Engineer: The target is an archaeal ArnR1-like winged helix-turn-helix domain-containing protein: MVRKDYRSHVGVILRILEVIASQNSTGVTKIIRDANLAYNRAKTYLNRLEQRGYIERIEQGRSKPYRLTEKGREFLKVLRWAEGFFDSLGFPL

The starting nanobody, numbered sequentially along its chain: QVQLQESGGGLVQAGGSLRLSCAASGNLSIVFFTGWYRQAPGKEREFVAGIFGNGGTPYADSVKGRFTISRDNAKNTVYLQMNSLKPEDTAVYYCAVIFFPSPDDPVPFTYWGQGTQVTVSS

Predicted starting complex, target first:
Amino acid sequence: MVRKDYRSHVGVILRILEVIASQNSTGVTKIIRDANLAYNRAKTYLNRLEQRGYIERIEQGRSKPYRLTEKGREFLKVLRWAEGFFDSLGFPL
Amino acid sequence: QVQLQESGGGLVQAGGSLRLSCAASGNLSIVFFTGWYRQAPGKEREFVAGIFGNGGTPYADSVKGRFTISRDNAKNTVYLQMNSLKPEDTAVYYCAVIFFPSPDDPVPFTYWGQGTQVTVSS
């Protein structure tokens, strides 16, 4: 069984990456809304994800939306496998 | 500051077996996932098999039933047993480790090994 704190972080990251993956690029406002996160919490996750190379910002005029990197797409795959495994055990993320 | 060393590759005839090792060293904390990936010349890197820290073991359809992943926690080493090898399994095999640096850090690091060549002759 995944620890509650650990599982909470993994679930949040999974949701953020899913929202970003749903389009070619995704702004912070949509991420906050669709992942149901407070702004400061979302910024903490996004800054760390970007720092570690899972997501990148795209220069698009004044807008700087996020896109998944190849590393980010592979990580999303891993998180989806983890979700399926825990769901099959009855302990969803 | 994490080092991954793949070993166990080589040349083998079709139908043969090899066992790959991925030994991790350095400042590891909580390993979430260790995966094997492979890349044949001119192709995209593809997932082969993985093992989660809690024991789940996903496999690519192309290797299911032939490859088995396992872990020795005492040695920080993950193994890929490759049986019934086919020429189509020829590739450079890469190990990747995803780990959390500490319980309080919400975002993990991913590290890749440098790869080990597997060549399966007919």

Analyst: All structures and binding outcomes here are computed, and none has been measured.

Engineer: In the binder, CDR2's Gly56 grazes target Phe85, and CDR3's Phe109 rests against target Arg52. Could Gly56Ile/Phe109Gln cost it some grip?

Analyst: No, the predicted grip stays about the same. Ile56 packs against Phe85 and Gln109 still meets Arg52, while binder Phe32 loses target Tyr6. Position 109 apparently needs no ring. The starting design remains the baseline.

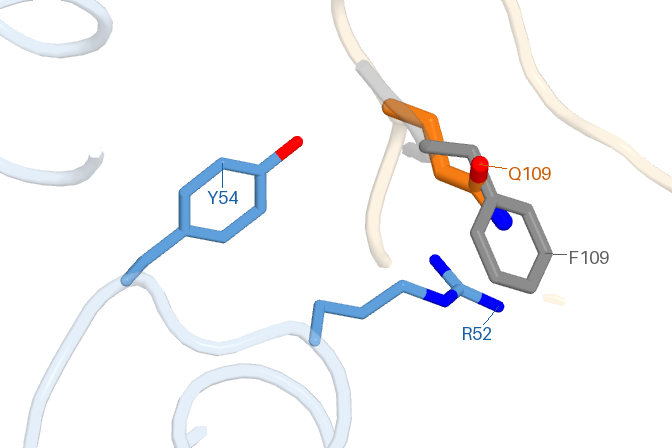
Phe109Gln beside target Arg52 and Tyr54, with the old side chain gray, the new one orange and target residues blue. Throughout, dashed lines are the polar contacts of just the one model drawn; the discussion ignores those that don't recur across predictions.

Engineer: CDR3's Val107 sits among target Ile13, Tyr45, Arg48, Leu49, Arg52 and Tyr54. Does Gly56Gln/Val107Thr leave affinity intact?

Analyst: No, predicted affinity drops. Gln56 reaches Phe85, but Thr107 keeps only the two arginines. A hydroxyl probably suits this largely hydrophobic pocket poorly, though Gln56 may contribute.

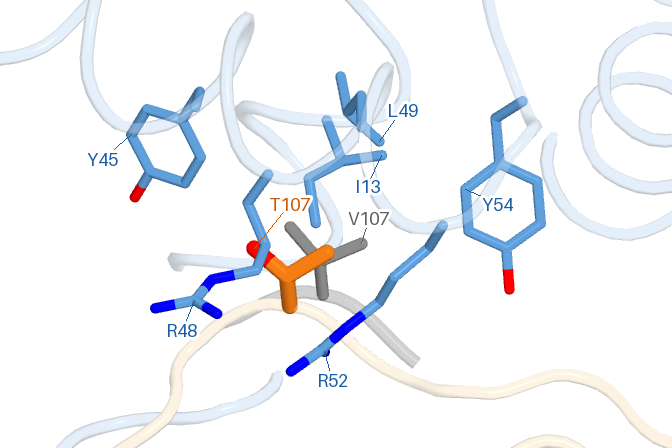
Val107Thr among target Ile13, Tyr45, Arg48, Leu49, Arg52 and Tyr54.

Engineer: In CDR3, Pro106 touches target His9 and Tyr45, Pro108 touches Phe75, and both Pro108's backbone and Thr110 hydrogen-bond to target Tyr54. Is Pro106Val/Pro108Tyr/Phe109Val/Thr110Glu beneficial?

Analyst: No, it is predicted to be highly detrimental, and no reliable binding arrangement emerges. Removing two prolines may loosen the loop, but any of the four substitutions could be responsible.

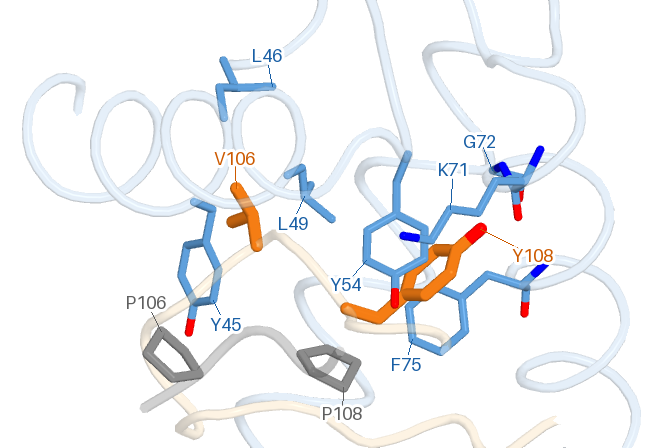
Pro108Tyr and Pro106Val overlaid on the baseline pose, near target Tyr45, Leu49, Tyr54 and Phe75.

Engineer: CDR3's Phe99 has no lasting target contact, while Phe100 covers target Tyr6 and Val10. Should we expect improvement from Phe99Asp/Phe100Leu?

Analyst: No, expect no meaningful change. Asp99 also stays clear of the target, and Leu100 keeps Val10. Both Leu100 and binder Phe32 lack the Tyr6 contact, which suggests it is dispensable. The baseline stands.

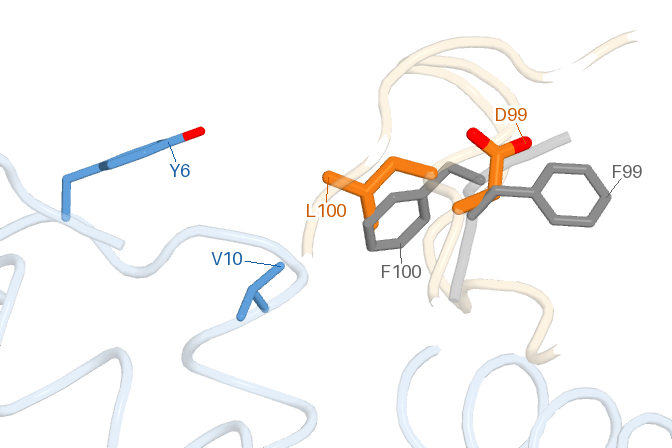
Phe100Leu and Phe99Asp, with target Tyr6 and Val10.

Engineer: CDR1's Phe32 lies against target Tyr6 and Val10, and CDR2's Phe52 against target Ala82. Could Phe32Leu/Phe52Val weaken the hold?

Analyst: No, the predicted hold tightens, and this mutant becomes the baseline. Leu32 keeps Val10, while Val52 touches target Trp81 as well as Ala82. Smaller hydrophobic side chains may let the loops settle better, though neither can be credited alone.

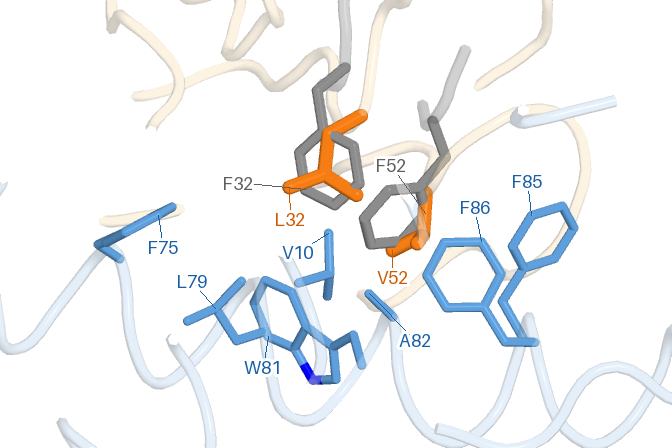
Phe32Leu and Phe52Val near target Val10, Trp81, Ala82 and Phe85.

Engineer: With Val52 on target Trp81 and Ala82, and Phe109 on target Arg52, does Val52Phe/Phe109Tyr preserve affinity?

Analyst: No, computed affinity falls. Phe52 adds target Val78 and Phe85, and Tyr109 stays on Arg52. Elsewhere, binder Phe100 loses target Tyr6 and His9, while binder Pro101 gains His9 and Val10. These mixed shifts don't explain the decline.

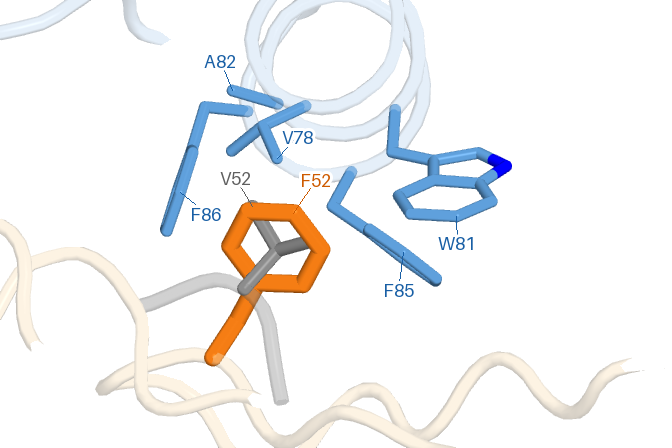
Val52Phe with target Val78, Trp81, Ala82 and Phe85.

Engineer: CDR3's Ser102 only brushes target Tyr6, whereas Thr110 hydrogen-bonds to target Tyr54 and touches Lys71. Does Ser102Thr/Thr110Gly help engagement?

Analyst: No, the prediction is much poorer, with no trustworthy placement of the binder. Glycine removes a hydrogen-bonding side chain and frees the backbone, making it the likelier cause.

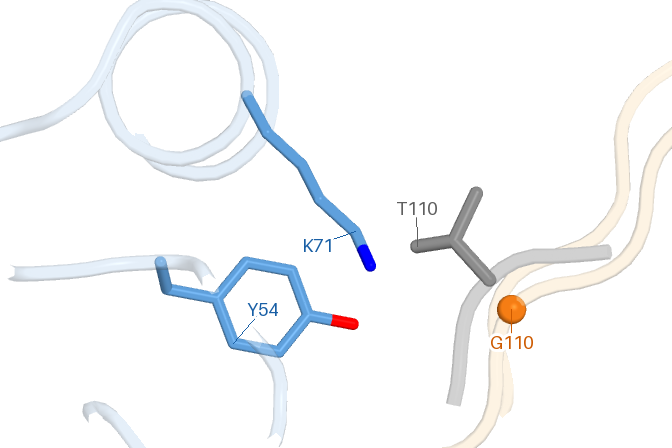
Thr110Gly overlaid on the baseline pose, beside target Tyr54 and Lys71.

Engineer: Binder Phe100 now covers target Tyr6, His9 and Val10, and Val107 meets target Arg48, Leu49 and Tyr54. Would Phe100Ile/Val107Ile improve things?

Analyst: No, expect a steep decline, with the complex left uncertain. Leucine was tolerated at 100, so either isoleucine's branching is awkward there or, plausibly, the pocket around 107 cannot take an extra carbon.

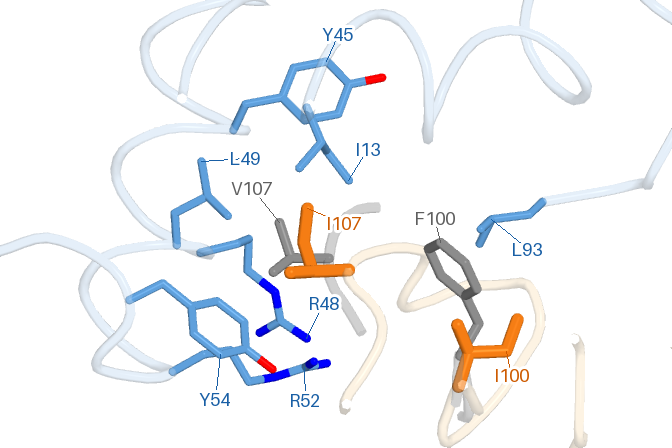
Val107Ile and Phe100Ile, with target Ile13, Tyr45, Arg48, Leu49 and Tyr54.

Engineer: Binder Val107 also makes a backbone hydrogen bond to target Arg52, which Phe109 leans on. Could Val107Leu/Phe109Glu cost some grip?

Analyst: Yes, the modelled grip loosens greatly, and the binder has no dependable position. Glutamate ought to suit a neighbouring arginine, so I suspect the larger side chain at 107, without being able to isolate it.

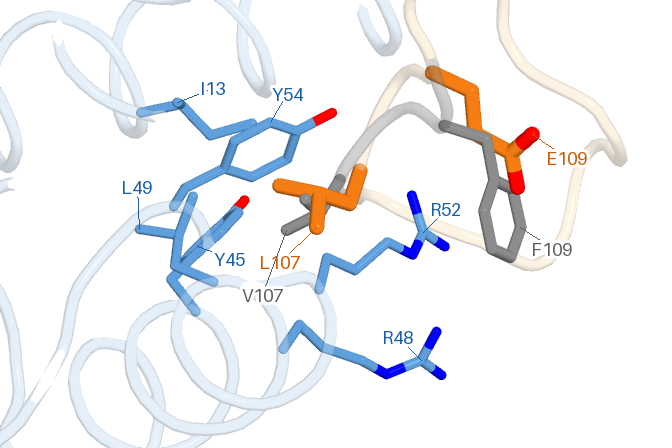
Val107Leu and Phe109Glu near target Ile13, Tyr45, Leu49 and Arg52.

Engineer: CDR1's Ser29 hydrogen-bonds to target Tyr6, and binder Val52, Phe99 and Phe109 sit as before. Does affinity survive Ser29Tyr/Val52Phe/Phe99Tyr/Phe109Asp?

Analyst: Predicted affinity actually increases, and all four substitutions enter the baseline. Neither new tyrosine holds a steady contact. Phe52 spans target Val78, Trp81, Ala82 and Phe85, and Asp109 forms salt bridges with target Arg52 and Lys71. Since Val52Phe also appeared in a mutant that declined, the new charge pairing is the more persuasive explanation.

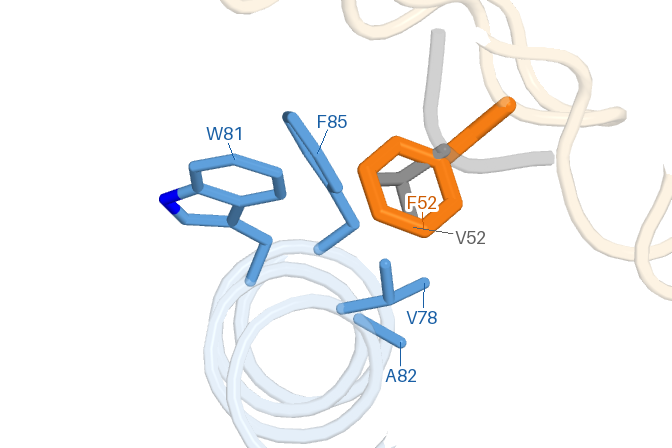
Val52Phe against target Val78, Trp81, Ala82 and Phe85.

Engineer: CDR1's Phe33 packs against target Val78 and Trp81, and CDR3's Asp105 forms salt bridges with target Arg48 and Arg52. Is Phe33Lys/Asp105Asn an advantage?

Analyst: No, it is a large predicted setback, leaving no convincing complex. Lysine brings charge to a hydrophobic patch, and asparagine removes the charge that paired with two arginines. Either could be costly.

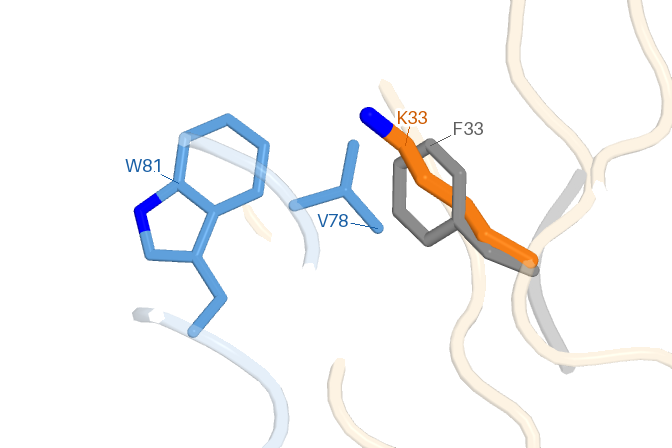
Phe33Lys overlaid on the baseline pose, by target Val78 and Trp81.

Engineer: CDR2's Asn54 touches target Phe85. In CDR3, Pro106 meets target His9 and Tyr45, Val107 fills its pocket, and Thr110 bonds to target Tyr54. Should Asn54Trp/Pro106Gln/Val107Phe/Thr110Leu improve the binder?

Analyst: No, expect a sharp decline. Trp54 moves to target Val2 and Phe86, and Gln106 hydrogen-bonds to His9. Phe107 still occupies the pocket but loses the backbone bond to Arg52, and Leu110 trades the Tyr54 bonds for contact with target Phe75. The added bulk probably displaces CDR3 from its hydrogen-bond partners.

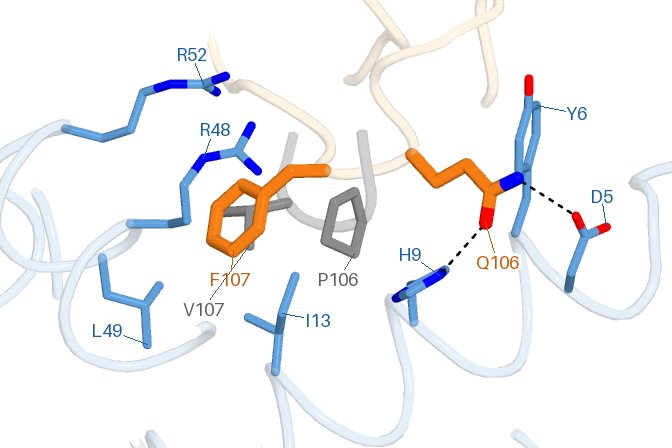
Val107Phe and Pro106Gln near target Tyr6, His9, Ile13, Leu49 and Arg52.

Engineer: CDR3's Pro101 just skims target Arg52, one of Asp105's two partners. Could Pro101Arg/Asp105Tyr loosen the grip?

Analyst: Yes, drastically, in the prediction. Arg101 puts positive charge near Arg52. Tyr105 touches both target arginines and hydrogen-bonds to Arg52, but the salt bridges are gone, as is Val107's backbone bond. Repulsion probably compounds the lost attraction.

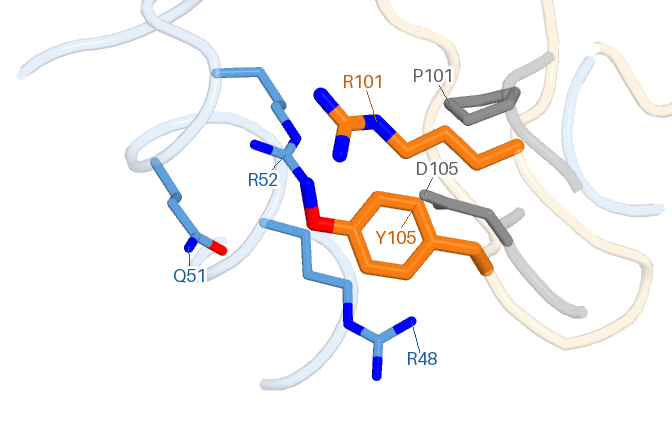
Asp105Tyr and Pro101Arg with target Arg48, Gln51 and Arg52.

Engineer: Binder Leu32 now grazes target Leu79, Gly56 grazes Phe85, CDR2's Pro58 rests on Trp81, and Val107 is in its pocket. Does Leu32Phe/Gly56Asn/Pro58Tyr/Val107Gly keep affinity intact?

Analyst: No, modelled affinity drops. Phe32 reaches target Val78, Leu79, Leu89 and Phe91, and both Asn56 and Tyr58 gain Phe85. But Gly107 keeps only its backbone bond, and Asp109 loses its bridge to Arg52. Extra packing elsewhere seems unable to make up for an emptied pocket.

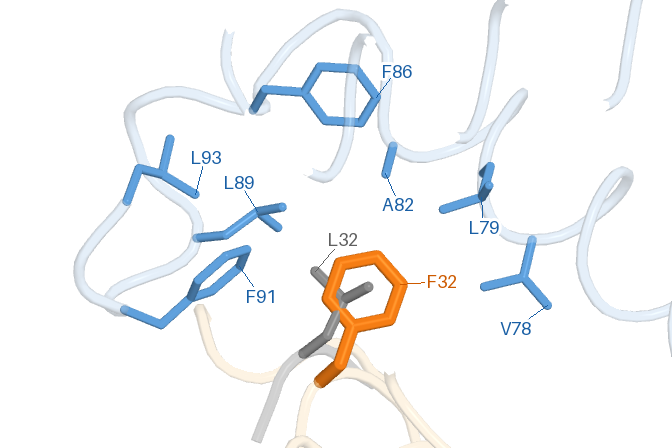
Leu32Phe among target Val78, Leu79, Leu89 and Phe91.

Engineer: Binder Phe33 sits on target Val78 and Trp81, and Asp109 bridges target Arg52 and Lys71. Can Phe33Arg/Asp109Glu be regarded as beneficial?

Analyst: No, it is predicted to be detrimental. Arg33 keeps Val78 but loses Trp81, and Glu109 pairs with Arg52 alone. Aromatic packing and the shorter acid's reach to both partners may each matter.

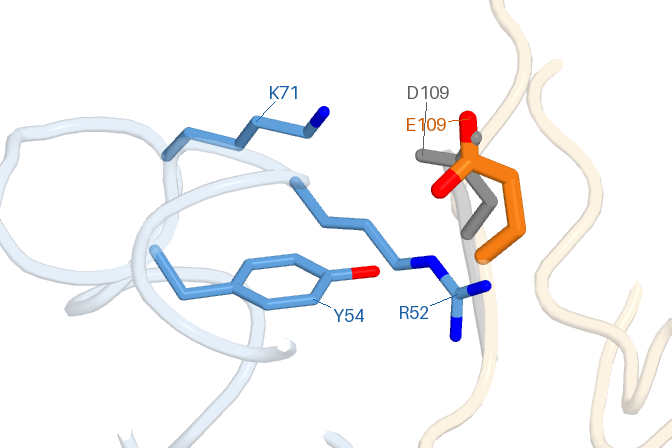
Asp109Glu beside target Arg52, Tyr54 and Lys71.

Engineer: Binder Phe52 and Asn54 share target Phe85, with Phe52 also on Val78, Trp81 and Ala82. Pro106 and Thr110 retain their usual partners. Should we expect a gain from Phe52Lys/Asn54Leu/Pro106Gln/Thr110Met?

Analyst: No, expect a decline. Lys52 touches only target Phe85 and Phe86, Leu54 shifts to Arg3, and Gln106 loses Tyr45. Met110 keeps the backbone bond to Tyr54 and adds packing, but Pro108 loses its own bond there. Lysine probably fits the hydrophobic patch poorly, though the blame may be shared.

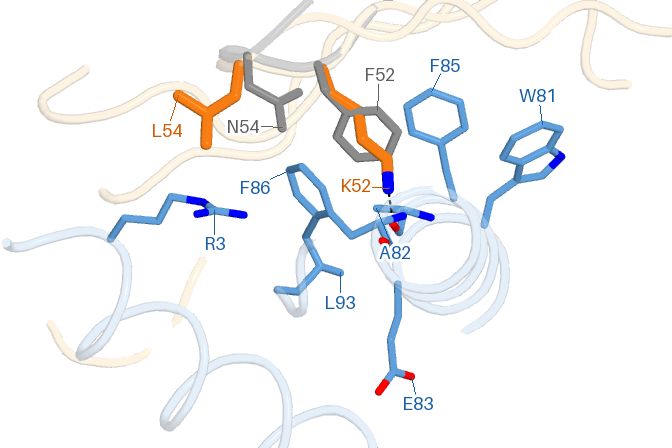
Phe52Lys and Asn54Leu near target Arg3, Trp81, Phe85 and Phe86, with the old binder overlaid on the new pose.

Engineer: Could Phe33Ile/Asp105Ser cost grip, given the ring on target Val78 and Trp81 and the acid between target Arg48 and Arg52?

Analyst: Yes, the predicted grip is far looser. Ile33 retains only Val78, Ser105 offers just a hydrogen bond to Arg52, and framework Tyr37 loses target Glu74. Neutral polar groups seem a poor replacement for the acid at 105, although the ring at 33 is missing too.

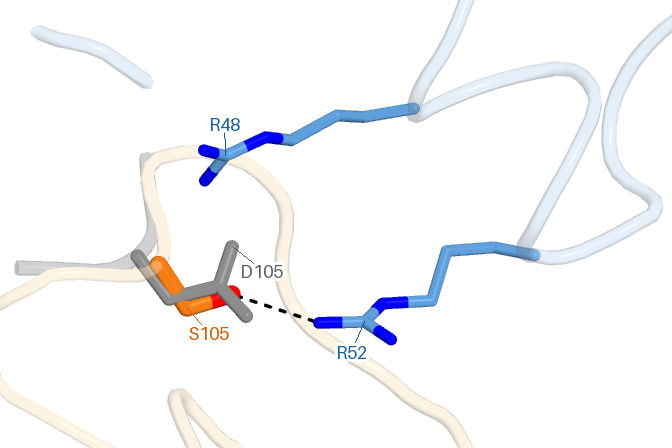
Asp105Ser with target Arg48 and Arg52.

Engineer: Which design comes out best overall?

Analyst: The one carrying Ser29Tyr/Phe32Leu/Phe99Tyr/Phe109Asp, with position 52 back at phenylalanine. It is predicted to bind far better than the start, with moderate confidence in the interface.

Its sequence: QVQLQESGGGLVQAGGSLRLSCAASGNLYIVLFTGWYRQAPGKEREFVAGIFGNGGTPYADSVKGRFTISRDNAKNTVYLQMNSLKPEDTAVYYCAVIYFPSPDDPVPDTYWGQGTQVTVSS

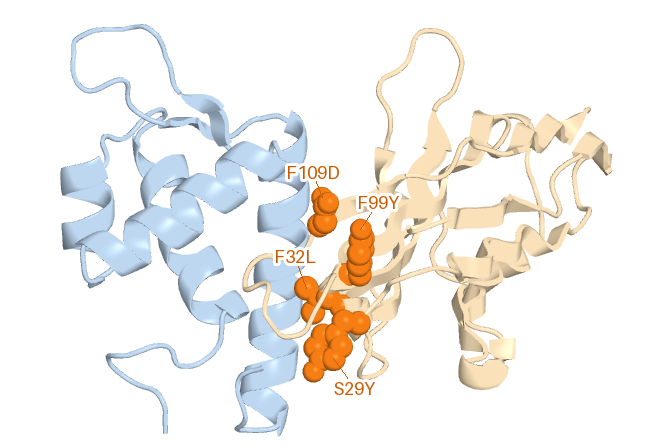
The whole final complex, with the target pale blue, the binder pale orange and side chains that differ from the start as orange spheres.

Engineer: So what does this target want from a binder?

Analyst: The predictions favor an acidic CDR3 around a compact hydrophobic anchor. Asp105 pairs with target Arg48 and Arg52, and Asp109 with Arg52 and Lys71. Val107 fits among target Ile13, Tyr45, Arg48 and Leu49, flanked by prolines that probably hold the loop's shape. Pro108's backbone and Thr110 hydrogen-bond to target Tyr54.

On the target helix bearing Val78, Trp81, Ala82 and Phe85, they favor hydrophobic cover from binder Phe33, Phe47, Pro58 and a phenylalanine or valine at 52.

They disfavor neutralizing Asp105, resizing Val107 or making it polar, replacing Thr110, and placing positive charge at 33, 52 or 101. Binder position 99 looks permissive. Every mutant combines substitutions, so these preferences for individual positions remain inferences.